# Shaping an antibody Fv against a methylated-DNA--[protein]-cysteine S-methyltransferase

The surface this binder covered was one face of a helix near the target's N terminus, together with a neighbouring loop, a patch where charged side chains flanked hydrophobic ones. The target was a methylated-DNA--[protein]-cysteine S-methyltransferase from Methanomicrobia, possibly just one domain of it. All structures and effects described here came from computational prediction, and none was measured.

Target sequence: MDESETFQEAVLKLVMRIPKGRVTTYGSIATEIKGSVHAARAVGQALARNPRPGVIPCHRVVRSDGDVGGYSRGIAKKIELLRAEGIEIEGRRVKNINEVLFQFSSFSSVETG

Starting Fv: VH: QVQLVQSGAEVKKPGSSVKVSCKASGGSISKSHVSWVRQAPGQGLEWMGWILSIYGQDNYAQKFQGRVIITADESSNTAYMELNSLKSEDTAVYYCAKGPEDSRKISLLELFSGFQIWGQGTMVTVSS VL: DIVLTQTPLSLPVSLGDQASISCRSSQSLLHSNGYTDLHWYLQKPGQSPKLLIYKASNRASGVPDRFSGSGSGTDFTLKISRVEAEDLGVYFCSQSYSIEKITFGAGTKLELK

In silico complex, binder last:
Amino acid sequence: MDESETFQEAVLKLVMRIPKGRVTTYGSIATEIKGSVHAARAVGQALARNPRPGVIPCHRVVRSDGDVGGYSRGIAKKIELLRAEGIEIEGRRVKNINEVLFQFSSFSSVETG
Amino acid sequence: QVQLVQSGAEVKKPGSSVKVSCKASGGSISKSHVSWVRQAPGQGLEWMGWILSIYGQDNYAQKFQGRVIITADESSNTAYMELNSLKSEDTAVYYCAKGPEDSRKISLLELFSGFQIWGQGTMVTVSS
Amino acid sequence: DIVLTQTPLSLPVSLGDQASISCRSSQSLLHSNGYTDLHWYLQKPGQSPKLLIYKASNRASGVPDRFSGSGSGTDFTLKISRVEAEDLGVYFCSQSYSIEKITFGAGTKLELK
Repeated sequence: MDESETFQEAVLKLVMRIPKGRVTTYGSIATEIKGSVHAARAVGQALARNPRPGVIPCHRVVRSDGDVGGYSRGIAKKIELLRAEGIEIEGRRVKNINEVLFQFSSFSSVETG
Repeated sequence: QVQLVQSGAEVKKPGSSVKVSCKASGGSISKSHVSWVRQAPGQGLEWMGWILSIYGQDNYAQKFQGRVIITADESSNTAYMELNSLKSEDTAVYYCAKGPEDSRKISLLELFSGFQIWGQGTMVTVSS
Repeated sequence: DIVLTQTPLSLPVSLGDQASISCRSSQSLLHSNGYTDLHWYLQKPGQSPKLLIYKASNRASGVPDRFSGSGSGTDFTLKISRVEAEDLGVYFCSQSYSIEKITFGAGTKLELK
């Protein structure tokens, strides 16, 4: 990320790269933008301000322990969207998260611009 | 100067499929959204769907759900629209149209700020 | 779906007249970042549509300054200060506020009396 793009725009653009049927974590996004998982709370705040939930797929961002986390349209809706994409959820947890985890390539942060 | 050049006119029978190509020059198919818009004879414009391949995302109008497939091939700089199970009502001119290219200076939603470049259109006639 | 209602559907003019075309949206197109996601196109007879105005009031490259757009809520206007022969055709408004469902107005035919 450089000074011409806000942190929120960088977060939303990374979220837009997450394919249907896959998830990533708040920590993975934080690492991709800032090089550190310590920005994961700031990622969560940026996603809460997502202007188009469901279209910009912030529902595909979950916690590293598999807990689905929060969603601006409610946790039940988040689970519904993830299940519609073929993600198995038991209670509030993504089942077998490692099988559906999307990892950003070095292209997502270095090759733009 | 960006140009979009589409494949030639097609005459099809009901129940068949058509695949229209849209090749870009002077710009990137993968770094902008590419929409397909059709116009039946004497009618207005109807959006069918878009692909934004740099982000691996697409959207389809519900009317075409299950019948339309929009793809992009970055290596040939070409987008495609395939419409299956053709009916006589699908007789129309099919346009591809391209939005602004992604950059660090453009917000995500600004990628959809107008169809900046249009292809010449492809007439698809479905006759019984 | 966001419905765009254009008036008039047919606008007969003489060359040199001022022309005004209205587009009304079923809901506000004002984005939270201050942009208005309404666009205008001209389709000349036998041609593809061409972008005239984007984000309500910005002229696209190469568009003469006799074209102007205004509006920021639900009511939008395209004005042509002095109609020329090359301006004849069908004018469409379009919205991209809902990027999941882009829609067009029905069109306004600008034609000679």

HC and LC mark the binder's heavy and light chains, numbered sequentially along each chain rather than by an antibody scheme. Residues without a chain label belong to the target. Each candidate was built on, and compared with, the working design, meaning the best one up to that point.

## CDR-H2 and the edge of CDR-L3

With HC Gly56Asp + LC Ser98Gly, the binder was predicted to bind much less avidly. HC position 56, in CDR-H2, had no lasting contact as either residue, and LC position 98, in CDR-L3, only grazed Arg52 before and after. Yet the pose shifted: HC Trp50 met Val55 and LC Ile99 met Arg52, while LC Glu100 lost Val55. Removing or adding a glycine changes which shapes a loop can adopt, so the cause may have been conformational, though neither replacement could be singled out. The starting Fv remained the working design.

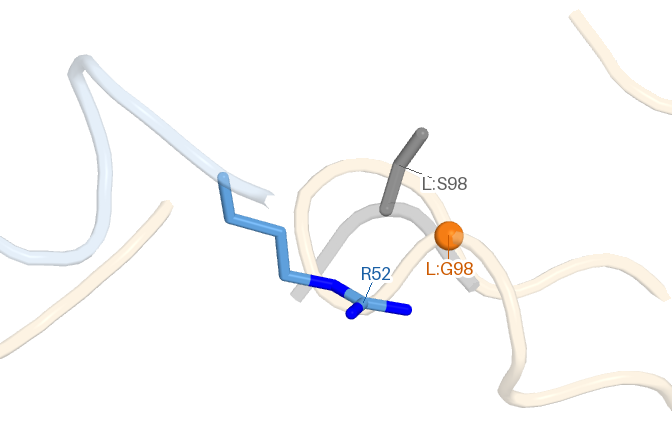
LC Ser98Gly is shown near Arg52, with the old side chain gray, the new one orange and target residues blue, as in all the close-ups. Here and below, any dashes link polar atoms that lie close in one sampled model; the text counts only contacts that most of the models share.

Modelled binding with HC Gln57Trp worsened sharply. The CDR-H2 glutamine had rested against Met16 and hydrogen-bonded to its backbone. With tryptophan, no reliable bound arrangement emerged, so its contacts could not be read. A bulky, rigid ring plausibly could not stand in for a slender polar side chain here, and it was dropped.

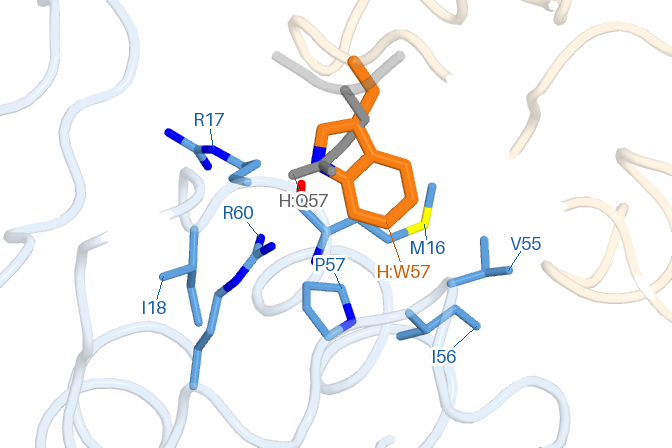
HC Gln57Trp is shown with Met16, Arg17, Ile18 and nearby target residues.

## CDR-H3 along the helix

The predicted outcome of HC Ser107Arg for engagement of the target was a large improvement. In CDR-H3, the serine had simply leaned on Glu9. Arginine kept that contact, reached Met1 and formed a salt bridge with Glu5. A long, positively charged side chain seemed well matched to this acidic end of the helix, which serine was too short to exploit. This candidate became the working design.

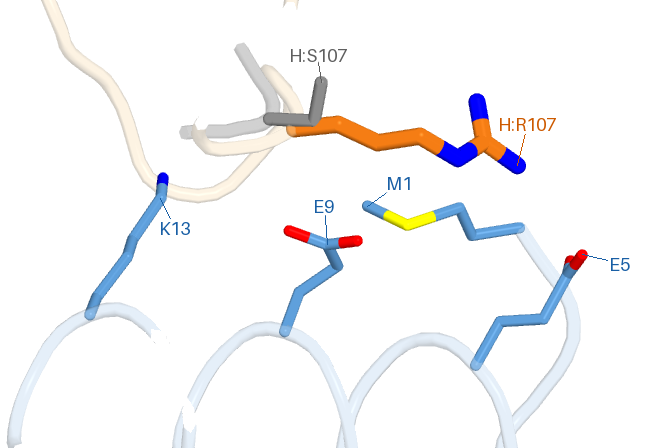
HC Ser107Arg is shown with Met1, Glu5, Glu9 and Lys13.

Predicted affinity for the HC Asp102Ala variant went down. The CDR-H3 aspartate had formed a salt bridge with Lys13, whereas alanine only brushed Glu111. HC Leu109 picked up contact with Arg52, but that apparently did not repay the lost charge pair. The aspartate stayed.

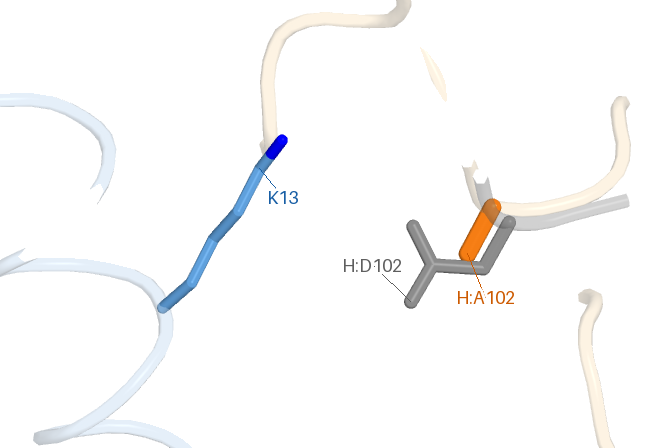
HC Asp102Ala is shown beside Lys13.

## The rim: Arg17, Arg52 and Lys13

For HC Ile54Val, computed binding stayed about where it was. The CDR-H2 isoleucine had only skimmed Arg17, and the shorter valine made no consistent contact. So marginal a touch probably contributed little, and the working design was left unchanged.

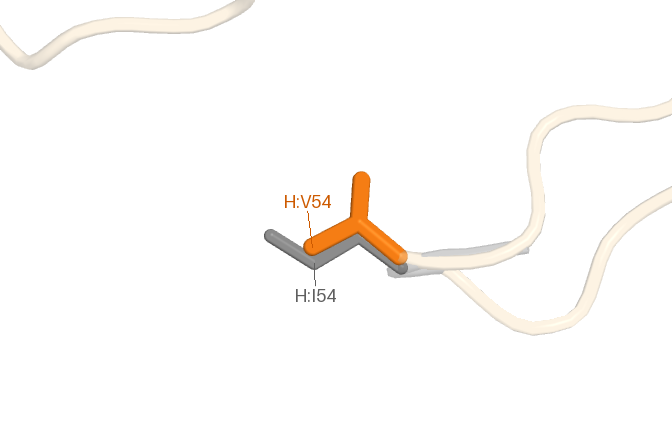
HC Ile54Val is shown, with no target residue near enough to be drawn.

With LC Glu100Phe in place, predicted binding fell. The CDR-L3 glutamate had formed a salt bridge with Arg52 and lain against Val55. Phenylalanine kept Val55 and added Gly54, while Arg52 paired with LC Asp37 instead and met LC Tyr97 more closely. These contacts seemingly fell short of what the glutamate had supplied, so the replacement was not kept.

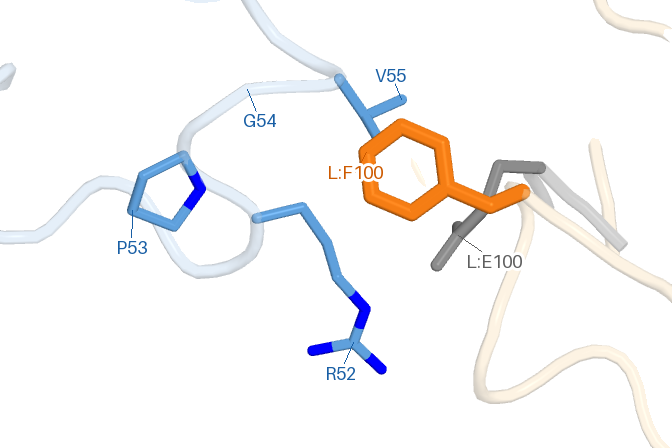
LC Glu100Phe is shown with Arg52, Pro53, Gly54 and Val55.

With HC Asp102Asn, the binder was expected to bind less avidly. Asparagine is close to aspartate in size but uncharged, and the Lys13 salt bridge vanished with no stable contact in its place. HC Arg107 also lost Met1, although HC Ile54 gained Val110 and HC Leu109 gained Arg52. Taken with the alanine result, this suggested that the negative charge was what mattered, and the aspartate again stayed.

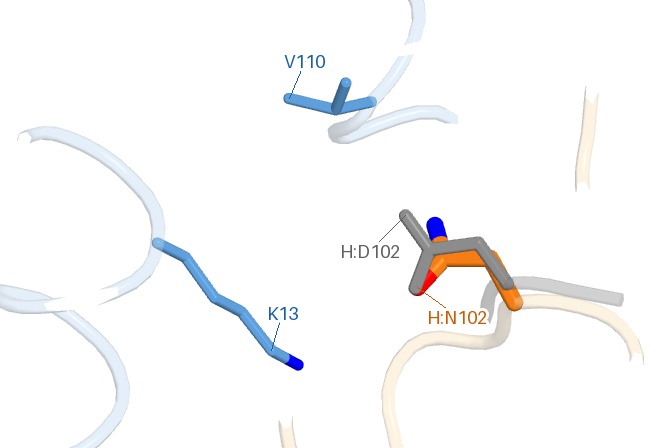
HC Asp102Asn is shown with Lys13 and Val110.

Computed binding with HC Asp102Asn + LC Ser98Phe worsened greatly. The asparagine only grazed Lys13, and the phenylalanine gave up the serine's faint touch on Arg52. The pose moved, costing LC Glu100 its salt bridge to Arg52 and HC Arg107 its contact with Met1. Because the drop exceeded that of HC Asp102Asn alone, the bulky ring probably added harm by disturbing CDR-L3. Neither replacement was carried forward.

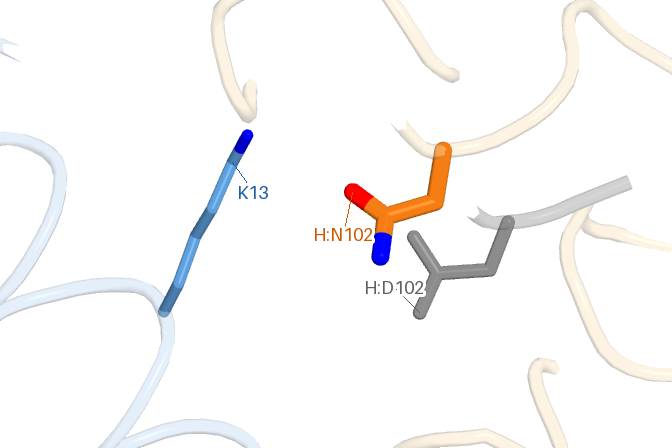
HC Asp102Asn is shown beside Lys13.

## Around Met16 and Pro51

The modelled outcome of HC Leu108Phe for target engagement was a large loss. This CDR-H3 leucine had nestled among Leu12, Lys13, Met16 and Ile56, with its backbone hydrogen-bonded to Glu9. Phenylalanine touched the same cluster, but the pose shifted and that bond disappeared. So did the backbone bonds from HC Ser103 and HC Ile106 to Lys13, and the contact of HC Arg107 with Met1.

New contacts arose (HC Trp50 with Val55, HC Arg104 with Asp2, HC Phe112 with Arg52) without making up the difference. The site appeared to suit a branched aliphatic side chain better than a larger flat ring, and leucine was retained.

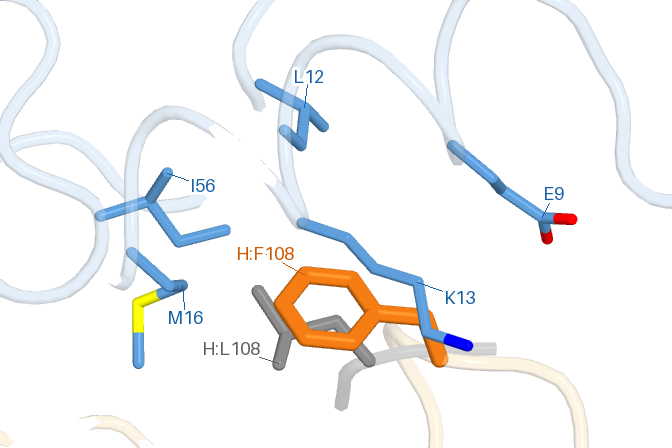
HC Leu108Phe is shown among Glu9, Leu12, Lys13, Met16 and Ile56.

Predicted affinity for the HC Tyr55Gly variant went down steeply. The CDR-H2 tyrosine had lain across Lys13, Met16 and Arg17, where a ring could cover both the methionine and the hydrocarbon stems of the basic residues. Glycine hardly reached Met16, and the Fv took up a different pose. The ring was probably an anchor, and it was kept.

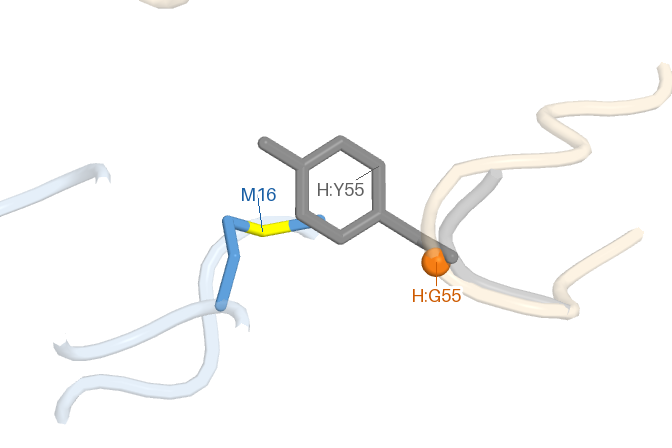
HC Tyr55Gly is shown near Met16, with the old binder laid onto the new pose.

For LC His31Phe + LC Ser32Trp, computed binding went down. Both original CDR-L1 residues had only skirted Pro51. The phenylalanine now lay against Arg52 and the tryptophan against Pro51, so the added contacts did not explain the decline. The pair was set aside.

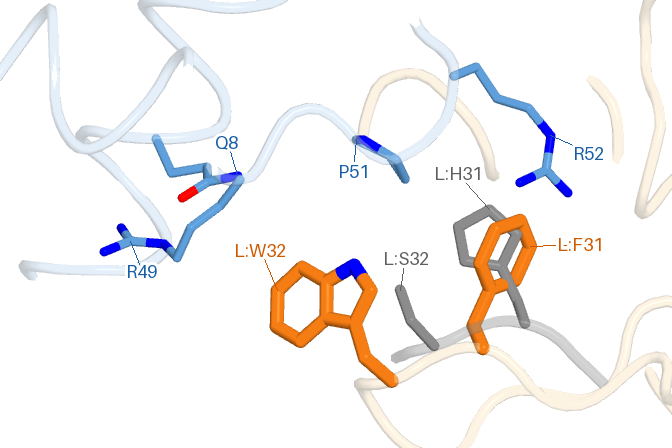
LC His31Phe + LC Ser32Trp is shown with Gln8, Arg49, Pro51 and Arg52.

With HC Tyr55His + HC Gln57Arg in place, predicted binding fell a long way. Histidine touched Lys13 and hydrogen-bonded to its backbone, but lacked the tyrosine's coverage of Met16 and Arg17. In the working design, HC Gln57 bonded to the backbones of both Met16 and Ile18. Arginine preserved the Met16 interactions, lost Ile18 and brought its positive charge close to Arg60. HC Leu109 gained Arg52. Reduced coverage and charge repulsion could each have contributed, and neither replacement was kept.

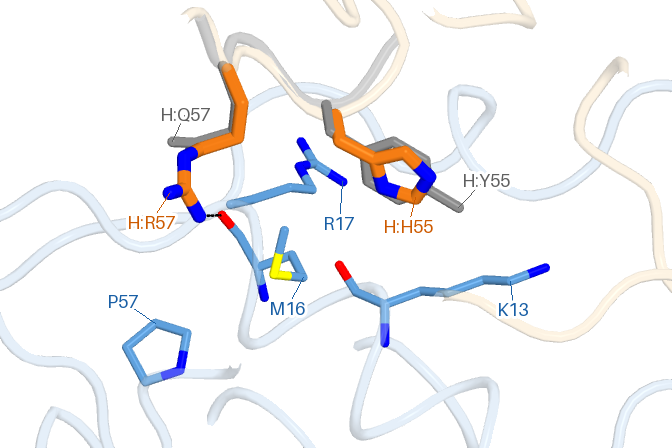
HC Tyr55His + HC Gln57Arg is shown with Lys13, Met16, Arg17 and Pro57, with the old binder laid onto the new pose.

With HC Ile106Ser + HC Leu108Phe, the binder was predicted to hold the target far less avidly. In CDR-H3, the serine kept the isoleucine's backbone bond to Lys13 and added side-chain hydrogen bonding to it. This time the phenylalanine preserved the backbone bond to Glu9, but it lost Leu12 while still touching Lys13, Met16 and Ile56. Since HC Leu108Phe had been very costly alone, its poor fit was the likely cause, and the serine's own effect remained unclear. Both were discarded.

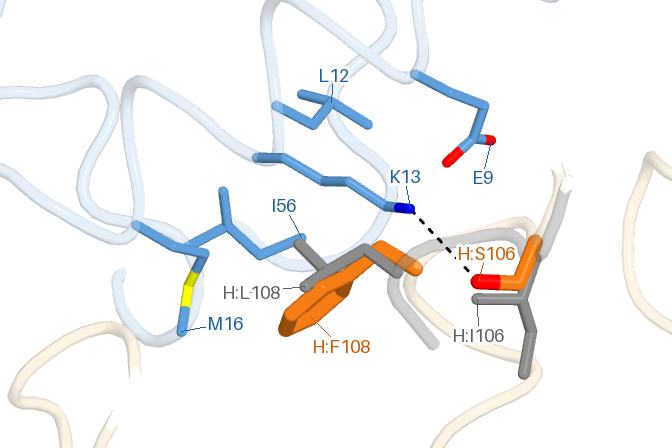
HC Ile106Ser + HC Leu108Phe is shown with Glu9, Leu12, Lys13, Met16 and Ile56.

## From Lys13 across to Val55

Modelled binding with HC Asp102Ala + LC Ser98Val worsened severely. The Lys13 salt bridge and the serine's light touch on Arg52 both went, and neither new residue held a contact. HC Arg107 lost Met1 as HC Leu109 gained Arg52. The loss was greater than with HC Asp102Ala alone, again suggesting that LC Ser98 mattered more than its contacts implied, perhaps by supporting the loop's shape. The working design stood.

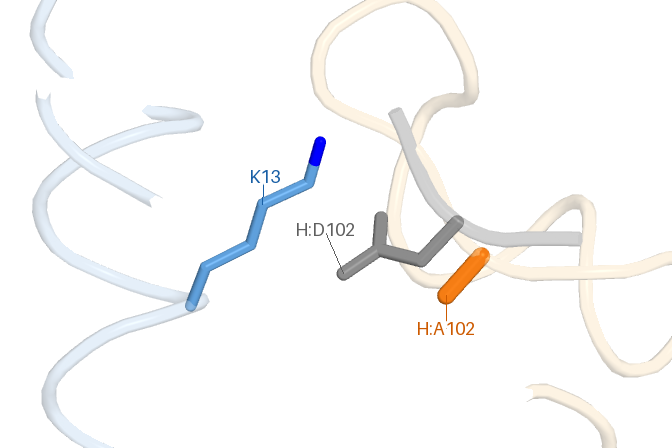
HC Asp102Ala is shown next to Lys13.

The computed outcome of HC Tyr55Asp for engagement of the target was a large loss. An acid might have paired with Lys13 or Arg17, but the aspartate merely brushed Met16 and Val55 in a different pose. As with glycine and histidine, the tyrosine's broad coverage was missing, which pointed to surface area as the need here. The tyrosine stayed.

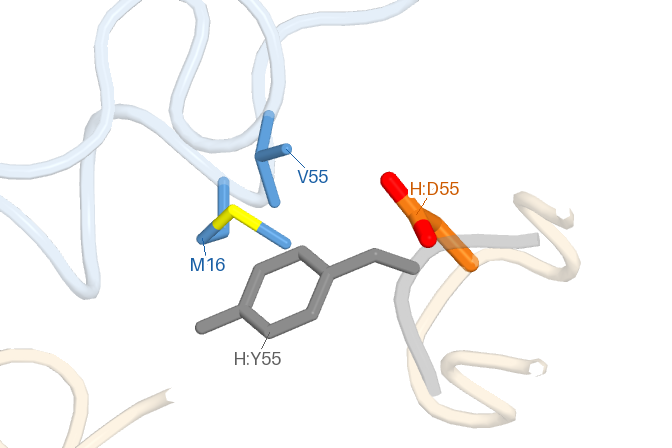
HC Tyr55Asp is shown with Met16 and Val55, with the old binder laid onto the new pose.

Predicted affinity for the HC Ile106Val + LC Glu100Pro variant went down heavily. Valine preserved the backbone bond to Lys13. Proline still touched Val55 but gave up the Arg52 salt bridge with no new partner of its own, while HC Leu109 gained Arg52. Proline also restricts the backbone, making it the likelier cause, though the two effects were not separated. Neither replacement was retained.

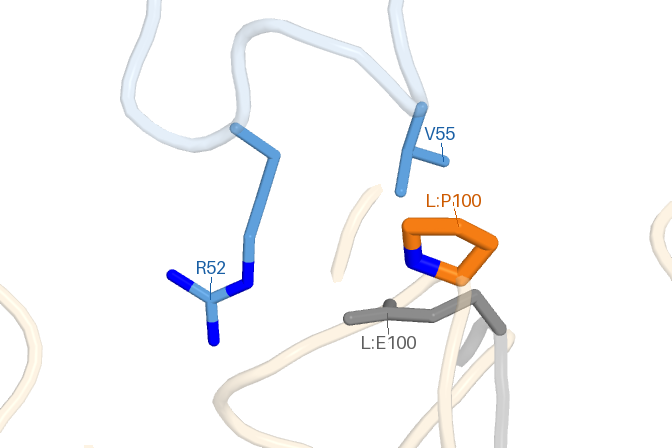
LC Glu100Pro is shown with Arg52 and Val55.

For HC Ile54Leu + LC Glu100Trp, predicted binding went up. Leucine skimmed Arg17 much as isoleucine had. Tryptophan surrendered the Arg52 salt bridge, but lay against both Met16 and Val55 and hydrogen-bonded to the Val55 backbone. LC Tyr97 gained side-chain contact with Arg52 and LC Ile99 reached Met16, while HC Gln57 stopped resting on Met16.

Unlike phenylalanine or proline, tryptophan spanned helix and loop and carried a ring NH able to donate a hydrogen bond. That may have outweighed the lost charge pair, although a contribution from the leucine could not be excluded. Both replacements entered the working design.

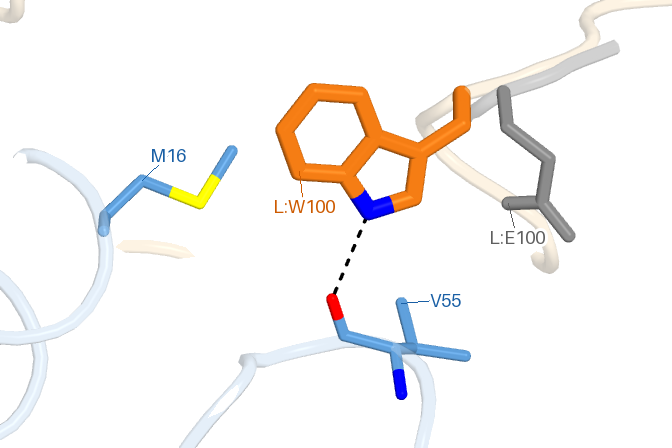
LC Glu100Trp is shown with Met16 and Val55, with the old binder laid onto the new pose.

## The whole interface

The best design overall carried HC Ile54Leu + HC Ser107Arg + LC Glu100Trp. It was predicted to bind far better than the starting Fv, and its interface was modelled with confidence.

Final Fv: VH: QVQLVQSGAEVKKPGSSVKVSCKASGGSISKSHVSWVRQAPGQGLEWMGWILSLYGQDNYAQKFQGRVIITADESSNTAYMELNSLKSEDTAVYYCAKGPEDSRKIRLLELFSGFQIWGQGTMVTVSS VL: DIVLTQTPLSLPVSLGDQASISCRSSQSLLHSNGYTDLHWYLQKPGQSPKLLIYKASNRASGVPDRFSGSGSGTDFTLKISRVEAEDLGVYFCSQSYSIWKITFGAGTKLELK

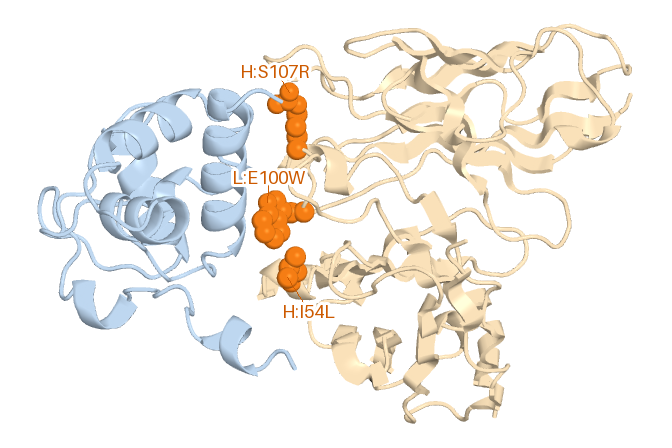
The whole final complex is shown with the target pale blue, the binder pale orange and the side chains that differ from the start as orange spheres.

Along the helix, the predictions favored complementary charges: a long basic side chain at HC 107, which ended up bridging to both Glu5 and Glu9, and an acid at HC 102 for Lys13. Between these charges and the Met16 patch, CDR-H3 was held by backbone hydrogen bonds from HC Ser103 and HC Ile106 to Lys13, and from HC Leu108 to Glu9.

Around Met16, they favored leucine at HC 108 against Leu12 and Ile56, a broad tyrosine ring at HC 55, and neutral glutamine at HC 57 for the Met16 and Ile18 backbones. On the target loop, the favored arrangement had LC Tyr97 at Arg52, with LC Ile99 and a tryptophan at LC 100 covering Val55 and Met16, the tryptophan tested only alongside HC Ile54Leu.

The predictions argued against neutralizing HC Asp102, shrinking HC Tyr55, putting phenylalanine at HC 108 or tryptophan at HC 57, and trading LC Glu100 for a residue that offered only nonpolar contact near Val55. From paired replacements, they also counselled caution about positive charge near Arg60, extra aromatic bulk in CDR-L1, and altering HC Gly56 or LC Ser98, however little those two touched the target.